# Fitting an antibody to an acidic helical face of a halobacterial integrase

This site on an integrase from Halobacteria asks a binder to cover nonpolar surface without stranding the charges around it. One helix exposes a tyrosine and a leucine among many carboxylates, while a neighbouring stretch presents arginines and a lysine. All structures and outcomes here are computational predictions, untested by experiment.

Target sequence: MGVYKTVEQVPDYARLSHYTASYSGRDVWSEYYNAELSDAAETVEYEAGLVEESWKGHMDECGRHHALAKPADVEAWFTKLVDRMQYKRAYNPYWVRLEEFYDYLVWHTDHPHTYHPARMAAGQGGVTNEIWCFKIRER

Starting antibody Fv: VH: QVQLQQSGPGLVKPSGTLSLTCAVSGASLSYGYHLSWVRQSPGRGLEWIGGIVSTGKTFYSPSLKSRVTMSVDQPKNQFSLHLTSVTAADTAVYYCARLPELVTYWGQGTLVTVSS VL: DIQLTQSPSSLSVSVGDRVTITCRASQAIKYYLAWYQQKPGKAPKLLLYAADNRPSGVPSRFSGSGSGTDFTLTISSLQPEDFATYYCQHLGLDGFFGGGTKVEIK

Predicted starting complex, target first:
Amino acid sequence: MGVYKTVEQVPDYARLSHYTASYSGRDVWSEYYNAELSDAAETVEYEAGLVEESWKGHMDECGRHHALAKPADVEAWFTKLVDRMQYKRAYNPYWVRLEEFYDYLVWHTDHPHTYHPARMAAGQGGVTNEIWCFKIRER
Amino acid sequence: QVQLQQSGPGLVKPSGTLSLTCAVSGASLSYGYHLSWVRQSPGRGLEWIGGIVSTGKTFYSPSLKSRVTMSVDQPKNQFSLHLTSVTAADTAVYYCARLPELVTYWGQGTLVTVSS
Amino acid sequence: DIQLTQSPSSLSVSVGDRVTITCRASQAIKYYLAWYQQKPGKAPKLLLYAADNRPSGVPSRFSGSGSGTDFTLTISSLQPEDFATYYCQHLGLDGFFGGGTKVEIK
């Protein structure tokens, strides 16, 4: 796990933007799904599909691969989501699935991830922080 | 910005096959999908026919399961319904739909009449 | 399979009335339920999803509540444009609908 609070603190060789070419055309969400969710309940399958479509569409608009987000991409995504839904719904399933997706990437030895863009975004304030605080209040 | 445009014949003979296509614009099916067909007989309620998801799984209403198939043509960004062995009871307005969460998208509806 | 039972099947009401429509699921579905409004000759319009989330553009007089098996759509003060048929739908891999509730002018 990285200890960096901002992407600017991350050494160049470890920034996710360095890996754009090696991820081009790769469906990393499906790799995550097959590894972690293939035996999940139907409700989890339904929700994972919602998050996948929303996240991939958003990241395509950003011009970055869905596995190589900047913290600012995450903040922009949640800013759009809360225009259309309550914070509790932006938290579950959208935060929950995205957090687990990047947890998978950070933990998995086949991926170069040394920081977690969603957690980094939550640490920088804004809408992502508000959703993250909702998680803490609900515990 | 997402639009669903339906096409297909509005008249089908008894025992024939009802075939409808739904073209998606403003979003790519490569992002994943959960696509459904829904129908409504004249003056009646909404009936879910079935759906297809990007894992390749299909889910069909038990009452129609033996007669229905659905498919996705991902390069054309389209999905289709086939309902075989139709009778007058299959006369309805048929809708393709991308059903919620964030934004609900419905096709414009296609009245399909089953008549000799 | 999830079965949804809506009640009542129809209502006769006046402008300004508080309207309550219920939907009962045959098994617990958490909050995975949507509500739709449909006017004759038109495709259904989403009013609420995940039980109580109101999309942008839906008037604040529409609200939802419930979880598990029992769900409610409430219109706090009925307007002339609210005379329509309302449907609940399970939000899942299946998408079964309730039977509908027709809201008519008294």
């Amino acid at each position: 796990m990285g200890v960096y609070k901002t992407v600017e603190q991350v050494p160049d060789y470890a920034r996710l933007s360095h890996y754009t070419a090696s991820y081009s055309g790769r469906d990393v969400w499906s790799e995550y799904y097959n590894a972690e969710l293939s035996d999940a309940a139907e409700t989890v399958e339904y929700e994972a599909g919602l998050v996948e479509e929303s996240w991939k569409g958003h990241m395509d608009e950003c011009g970055r691969h869905h596995a190589l987000a900047k913290p600012a991409d995450v903040e922009a995504w949640f800013t759009k989501l809360v225009d259309r839904m309550q914070y509790k719904r932006a938290y579950n399933p959208y935060w929950v699935r995205l957090e687990e997706f990047y947890d998978y990437l950070v933990w998995h030895t086949d991926h170069p991830h040394t920081y977690h863009p969603a957690r980094m975004a939550a640490g920088q304030g804004g809408v992502t922080n508000e959703i993250w605080c909702f998680k803490i209040r609900e515990r | 910005q997402v639009q669903l445009q339906q096409s297909g014949p509005g008249l089908v003979k008894p025992s024939g096959t009802l075939s409808l296509t739904c073209a998606v614009s403003g979003a790519s099916l490569s992002y994943g999908y959960h696509l459904s067909w829904v129908r409504q007989s004249p003056g009646r309620g909404l009936e879910w026919i079935g759906g297809i998801v990007s894992t390749g799984k299909t889910f069909y209403s038990p009452s129609l399961k033996s007669r229905v198939t659905m498919s996705v043509d991902q390069p054309k960004n389209q999905f289709s319904l086939h309902l075989t062995s139709v009778t007058a009871a299959d006369t309805a307005v048929y809708y393709c739909a991308r059903l919620p969460e964030l934004v609900t998208y419905w096709g414009q509806g296609t009245l399909v009449t089953v008549s000799s | 399979d999830i079965q949804l039972t809506q009640s009542p099947s129809s209502l006769s009401v006046s402008v300004g009335d508080r309207v309550t429509i219920t939907c009962r699921a045959s098994q617990a579905i958490k909050y995975y339920l949507a509500w739709y409004q449909q006017k004759p000759g038109k495709a259904p319009k989403l009013l609420l999803y995940a039980a109580d989330n109101r999309p942008s553009g839906v008037p604040s007089r529409f609200s939802g509540s419930g979880s598990g098996t029992d769900f409610t759509l409430t219109i706090s003060s009925l307007q002339p444009e609210d005379f329509a048929t309302y449907y609940c739908q399970h939000l899942g891999l299946d998408g079964f609908f309730g039977g509908g509730t027709k809201v008519e002018i008294k």

HC and LC mark the antibody's heavy and light chains, and unprefixed residues belong to the target. Numbering runs sequentially along each chain. Each variant is compared with the parent sequence, the best design up to that point.

## LC Y32P

LC Y32, in CDR-L1, rests against target T43 and E47 and hydrogen-bonds to the latter. With proline here, the variant ranks far lower and has no reliable bound structure. Proline removes both the aromatic ring and the hydroxyl, and may also distort the loop.

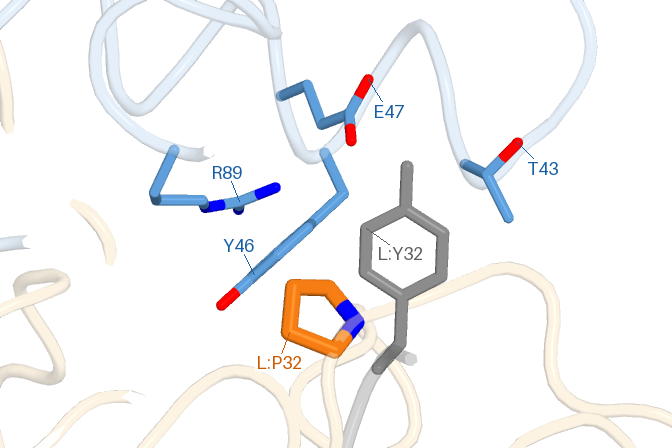
LC Y32P laid onto the parent's pose, with the old side chain gray, the new one orange, and target T43, Y46, E47 and R89 blue. Only one of the repeated predictions is pictured each time, with dashes for its possible hydrogen bonds; the text counts only contacts that most of the models share.

## HC G32H + HC Y33K

In CDR-H1, HC G32 grazes target E52 and E53, and HC Y33 just reaches E53. The double swap ranks far lower, with the antibody's placement uncertain. Although lysine would complement these acids, the loop may need glycine's flexibility or the tyrosine's packing.

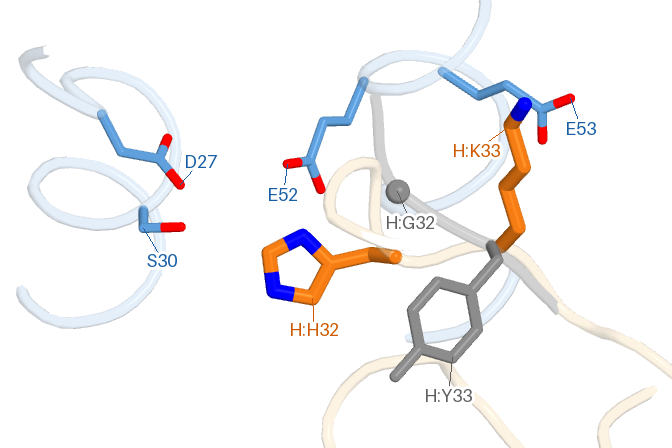
HC G32H + HC Y33K beside target D27, S30, E52 and E53.

## LC L93Y

The CDR-L3 leucine lies across target E42, E45 and Y46. Tyrosine is expected to reduce affinity sharply. No dependable pose emerges, but a rigid ring may be too large for the space leucine fills.

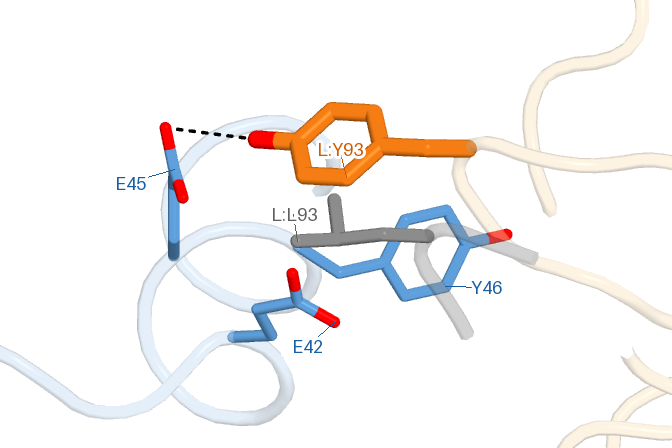
LC L93Y with target E42, E45 and Y46.

## HC E101Y + LC G92W

HC E101, in CDR-H3, forms a salt bridge with target R89 and touches L50 and Y94, while LC G92 in CDR-L3 skims Y46. This variant ranks far lower and cannot be placed with confidence. The lost charge pair, the added bulk or both could be responsible.

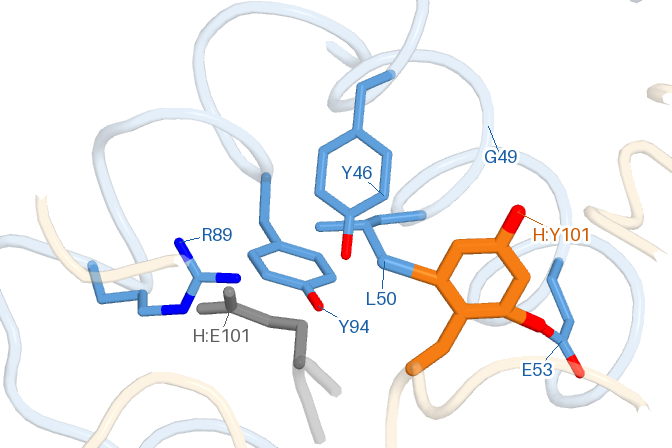
HC E101Y among target Y46, G49, L50, E53, R89 and Y94.

## HC Y31S

HC Y31 in CDR-H1 covers target E53, K56, G57 and D60, hydrogen-bonding to D60 and, backbone to backbone, to E53. Serine ranks lower. Only the D60 hydrogen bond survives, suggesting that the ring's packing matters beyond the hydroxyl.

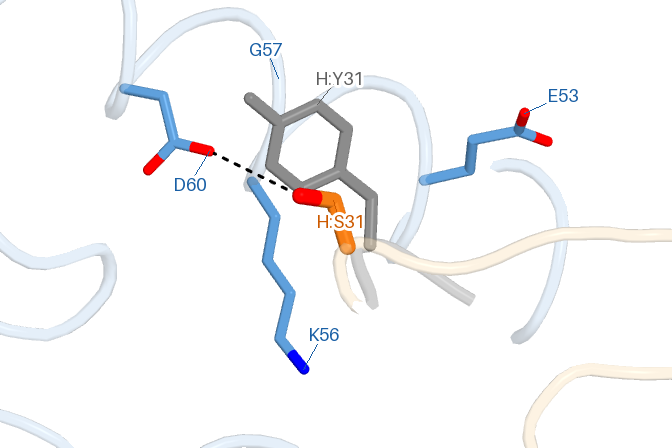
HC Y31S against target E53, K56, G57 and D60.

## HC L99E + LC Y31F

HC L99 in CDR-H3 has no lasting target contact, and LC Y31 in CDR-L1 only brushes E47, R89 and N92. The pair ranks higher and becomes the parent sequence.

HC E99 now touches and hydrogen-bonds to Y46, while LC F31 leans on R89. Elsewhere, LC K30 gains a salt bridge to E47, LC Y32 reaches Y46, and HC T55 meets target Y33. HC R98 loses its packing against E53, as does HC L102 against M85 and Y94. A polar partner for Y46 and a ring against arginine are both plausible gains, but neither swap can be credited alone.

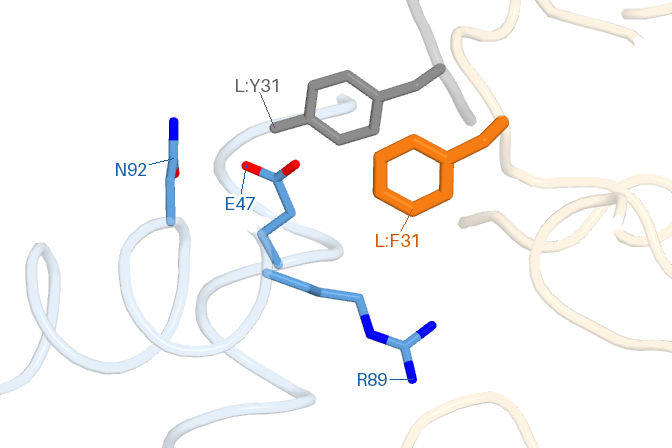
LC Y31F near target E47, R89 and N92.

## HC K57R + LC G92W

HC K57 in CDR-H2 lies against target E45 in a salt bridge, and LC G92 sits at the edge of Y46. Together the swaps rank far lower.

HC R57 bridges both E42 and E45, LC W92 contacts E42 and T43, and LC N53 gains a hydrogen bond to the Q86 backbone. However, the bridge from LC K30 to E47 disappears. These contacts do not readily explain so large a drop. Both variants containing LC G92W fare badly, which casts suspicion on tryptophan without isolating it.

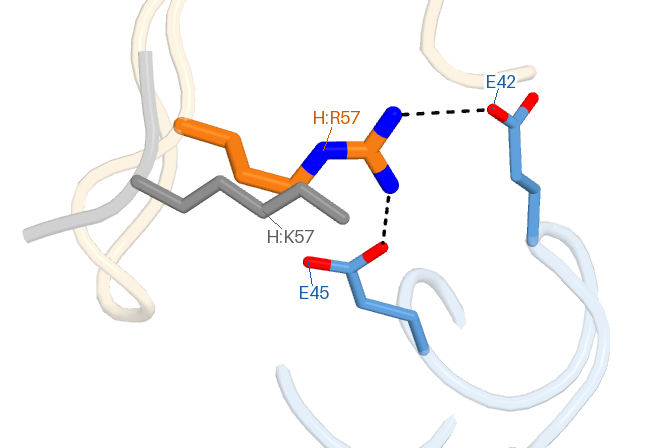
HC K57R facing target E42 and E45.

## HC Y31S in the updated parent sequence

Here HC Y31 contacts target K56 and D60 and still hydrogen-bonds to D60. This time serine ranks far lower, despite keeping the hydrogen bond and some contact with K56. In both backgrounds, a small hydroxyl side chain seems a poor substitute for tyrosine's broad surface.

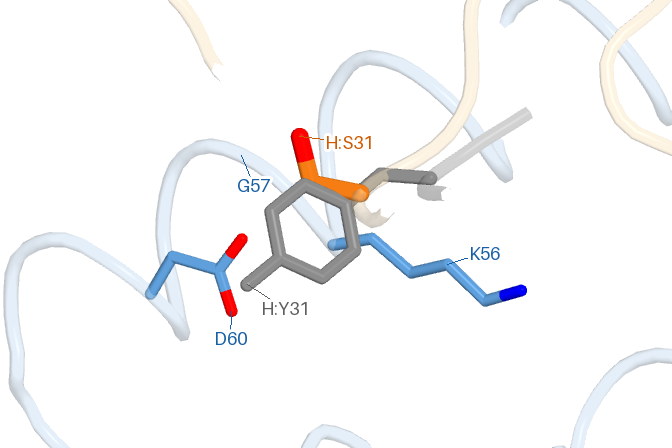
HC Y31S with target K56, G57 and D60.

## LC L91I

LC L91 in CDR-L3 now makes only glancing contact with target Y46. Isoleucine is expected to reduce affinity. It sits more firmly on Y46, and LC D52 regains a salt bridge to K88, but LC K30 loses E47 and HC T55 loses target Y33. Branching nearer the backbone may shift the surrounding loops.

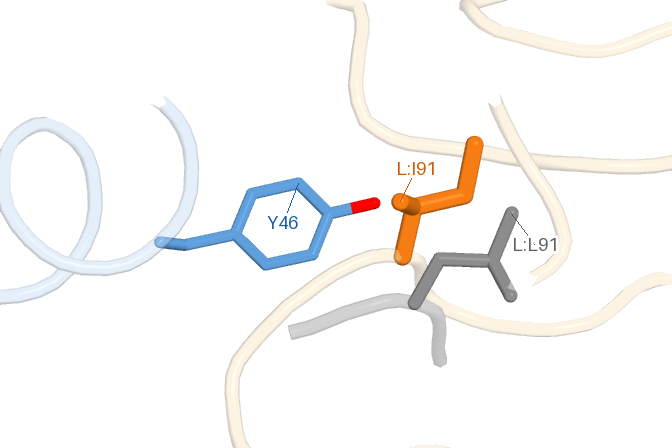
LC L91I next to target Y46.

## HC L102F + LC F31Y

HC L102 in CDR-H3 contacts target Y46 and L50, and LC F31 rests on R89. The variant ranks about level, so the parent sequence stays.

HC F102 spans L50, E53 and S54, while the restored LC Y31 only grazes R89 and N92. HC E99 picks up L50 and HC E101 a backbone hydrogen bond with R84, but HC T55 leaves target Y33. Gains and losses may cancel, or both swaps may be nearly neutral.

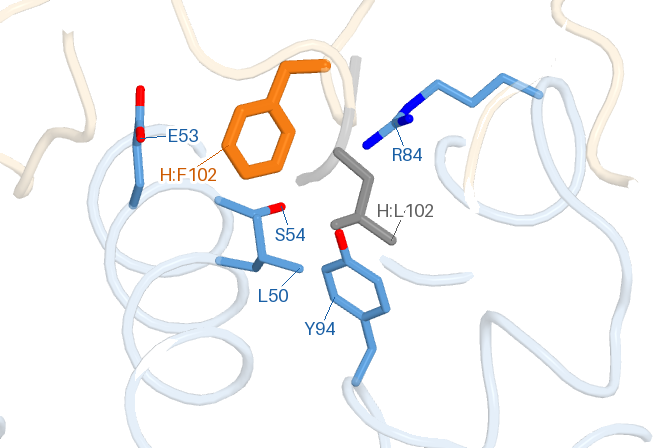
HC L102F, with the parent laid onto the variant's pose, near target L50, E53, S54, R84 and Y94.

## HC L102P + LC N53R

This variant replaces the same leucine on Y46 and L50, along with a CDR-L2 asparagine that just reaches target R89. It ranks far lower, leaving no trustworthy pose. Proline could bend CDR-H3, and arginine could be repelled by the target's basic stretch.

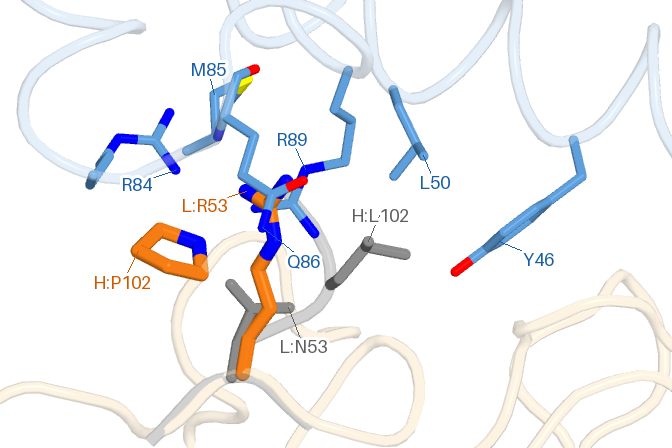
HC L102P + LC N53R laid onto the parent's pose, with target Y46, L50, R84, M85, Q86 and R89.

## HC S30D

HC S30 in CDR-H1 lightly touches target K56. Aspartate ranks lower and finds no stable partner, even in that lysine. HC H34 and HC E101 gain backbone hydrogen bonds with E53 and R84 respectively, and HC E99 reaches L50, while HC T55 loses target Y33. The contacts give no clear explanation, though extra negative charge may be unwelcome near this acidic helix.

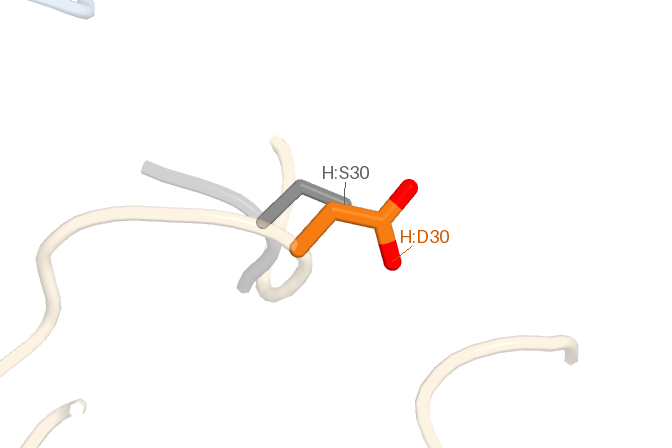
HC S30D, with no target residue close enough to draw.

## LC L93K

LC L93 still covers target E42, E45 and Y46. With lysine, the design ranks lower. The new side chain forms salt bridges with both glutamates but keeps close packing only with E42, and HC T55 again loses target Y33. Exposed ion pairs apparently do not repay the loss of leucine's fit against Y46.

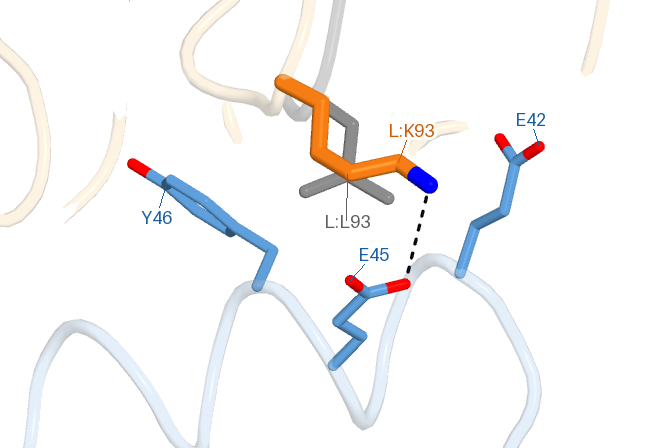
LC L93K beside target E42, E45 and Y46.

## LC D94R

The next CDR-L3 residue, LC D94, has no persistent contact with the target. Arginine is expected to enhance affinity, and the swap is carried forward. It forms a salt bridge with E42. The likely advantage is that it replaces a negative charge near an acidic patch with a positive one while leaving LC L93 in place.

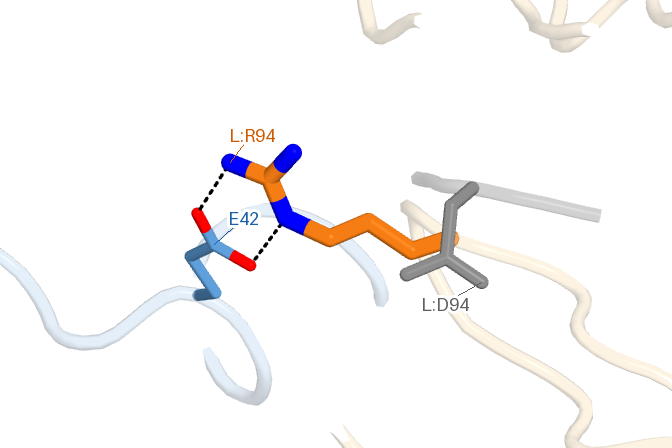
LC D94R with target E42.

## HC Y31I + LC Y32K

HC Y31 covers target E53, K56, G57 and D60, and LC Y32 covers T43, Y46 and E47. They hydrogen-bond to D60 and E47 respectively. Replacing both ranks far lower and leaves the binding mode unresolved. This agrees with the earlier single swaps, where each tyrosine appears hard to replace.

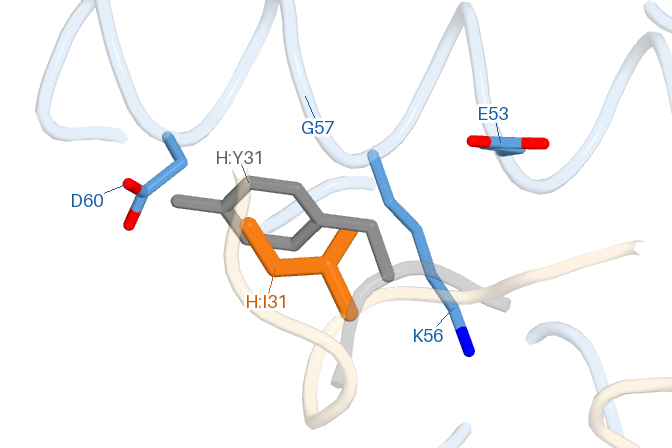
HC Y31I near target E53, K56, G57 and D60.

## HC P100F

HC P100 in CDR-H3 makes marginal contact with target E53. Phenylalanine ranks higher and is kept. Its ring settles against E53 and S54, probably covering helix surface that proline cannot reach. Freeing the backbone from proline's constraint may also help.

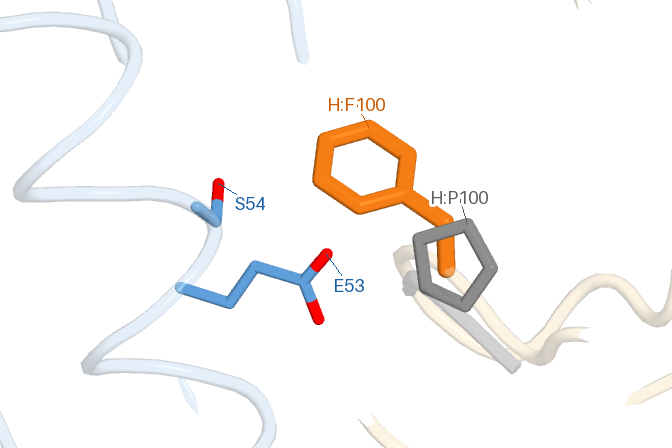
HC P100F against target E53 and S54.

## The resulting design

The best design carries HC L99E + HC P100F + LC Y31F + LC D94R. It ranks far higher than the start, and its interface is predicted with confidence.

Final sequence: VH: QVQLQQSGPGLVKPSGTLSLTCAVSGASLSYGYHLSWVRQSPGRGLEWIGGIVSTGKTFYSPSLKSRVTMSVDQPKNQFSLHLTSVTAADTAVYYCAREFELVTYWGQGTLVTVSS VL: DIQLTQSPSSLSVSVGDRVTITCRASQAIKFYLAWYQQKPGKAPKLLLYAADNRPSGVPSRFSGSGSGTDFTLTISSLQPEDFATYYCQHLGLRGFFGGGTKVEIK

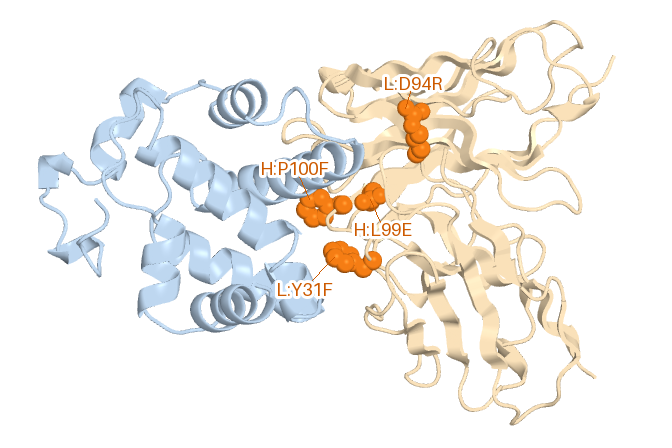
The whole final complex, with the target pale blue, the antibody pale orange and the changed side chains as orange spheres.

## What this target wants

The predictions favor tyrosines at HC 31 and LC 32, each laying a ring on the acidic helix and hydrogen-bonding to a carboxylate, D60 or E47. Target Y46 is a hub, surrounded by HC H34, HC E99, LC Y32 and LC L93. Nearby, a nonpolar residue at HC 102 covers L50, and phenylalanine at HC 100 extends the packing to E53 and S54.

In the favored design, charges match locally. LC R94, HC K57, LC K30 and HC R98 pair with E42, E45, E47 and E53 respectively. On the basic stretch, HC E101 pairs with R84 and LC D52 with K88, while LC F31 lies against R89, and LC Y49 and LC N53 hydrogen-bond to the target backbone.

The predictions disfavor removing either anchoring tyrosine, trading LC L93 for tyrosine or lysine, isoleucine at LC 91, and aspartate at HC 30. New prolines in contact loops and tryptophan at LC 92 also look risky, though much of that evidence comes from paired swaps. A complementary charge appears most useful at an idle position, where it costs no existing packing.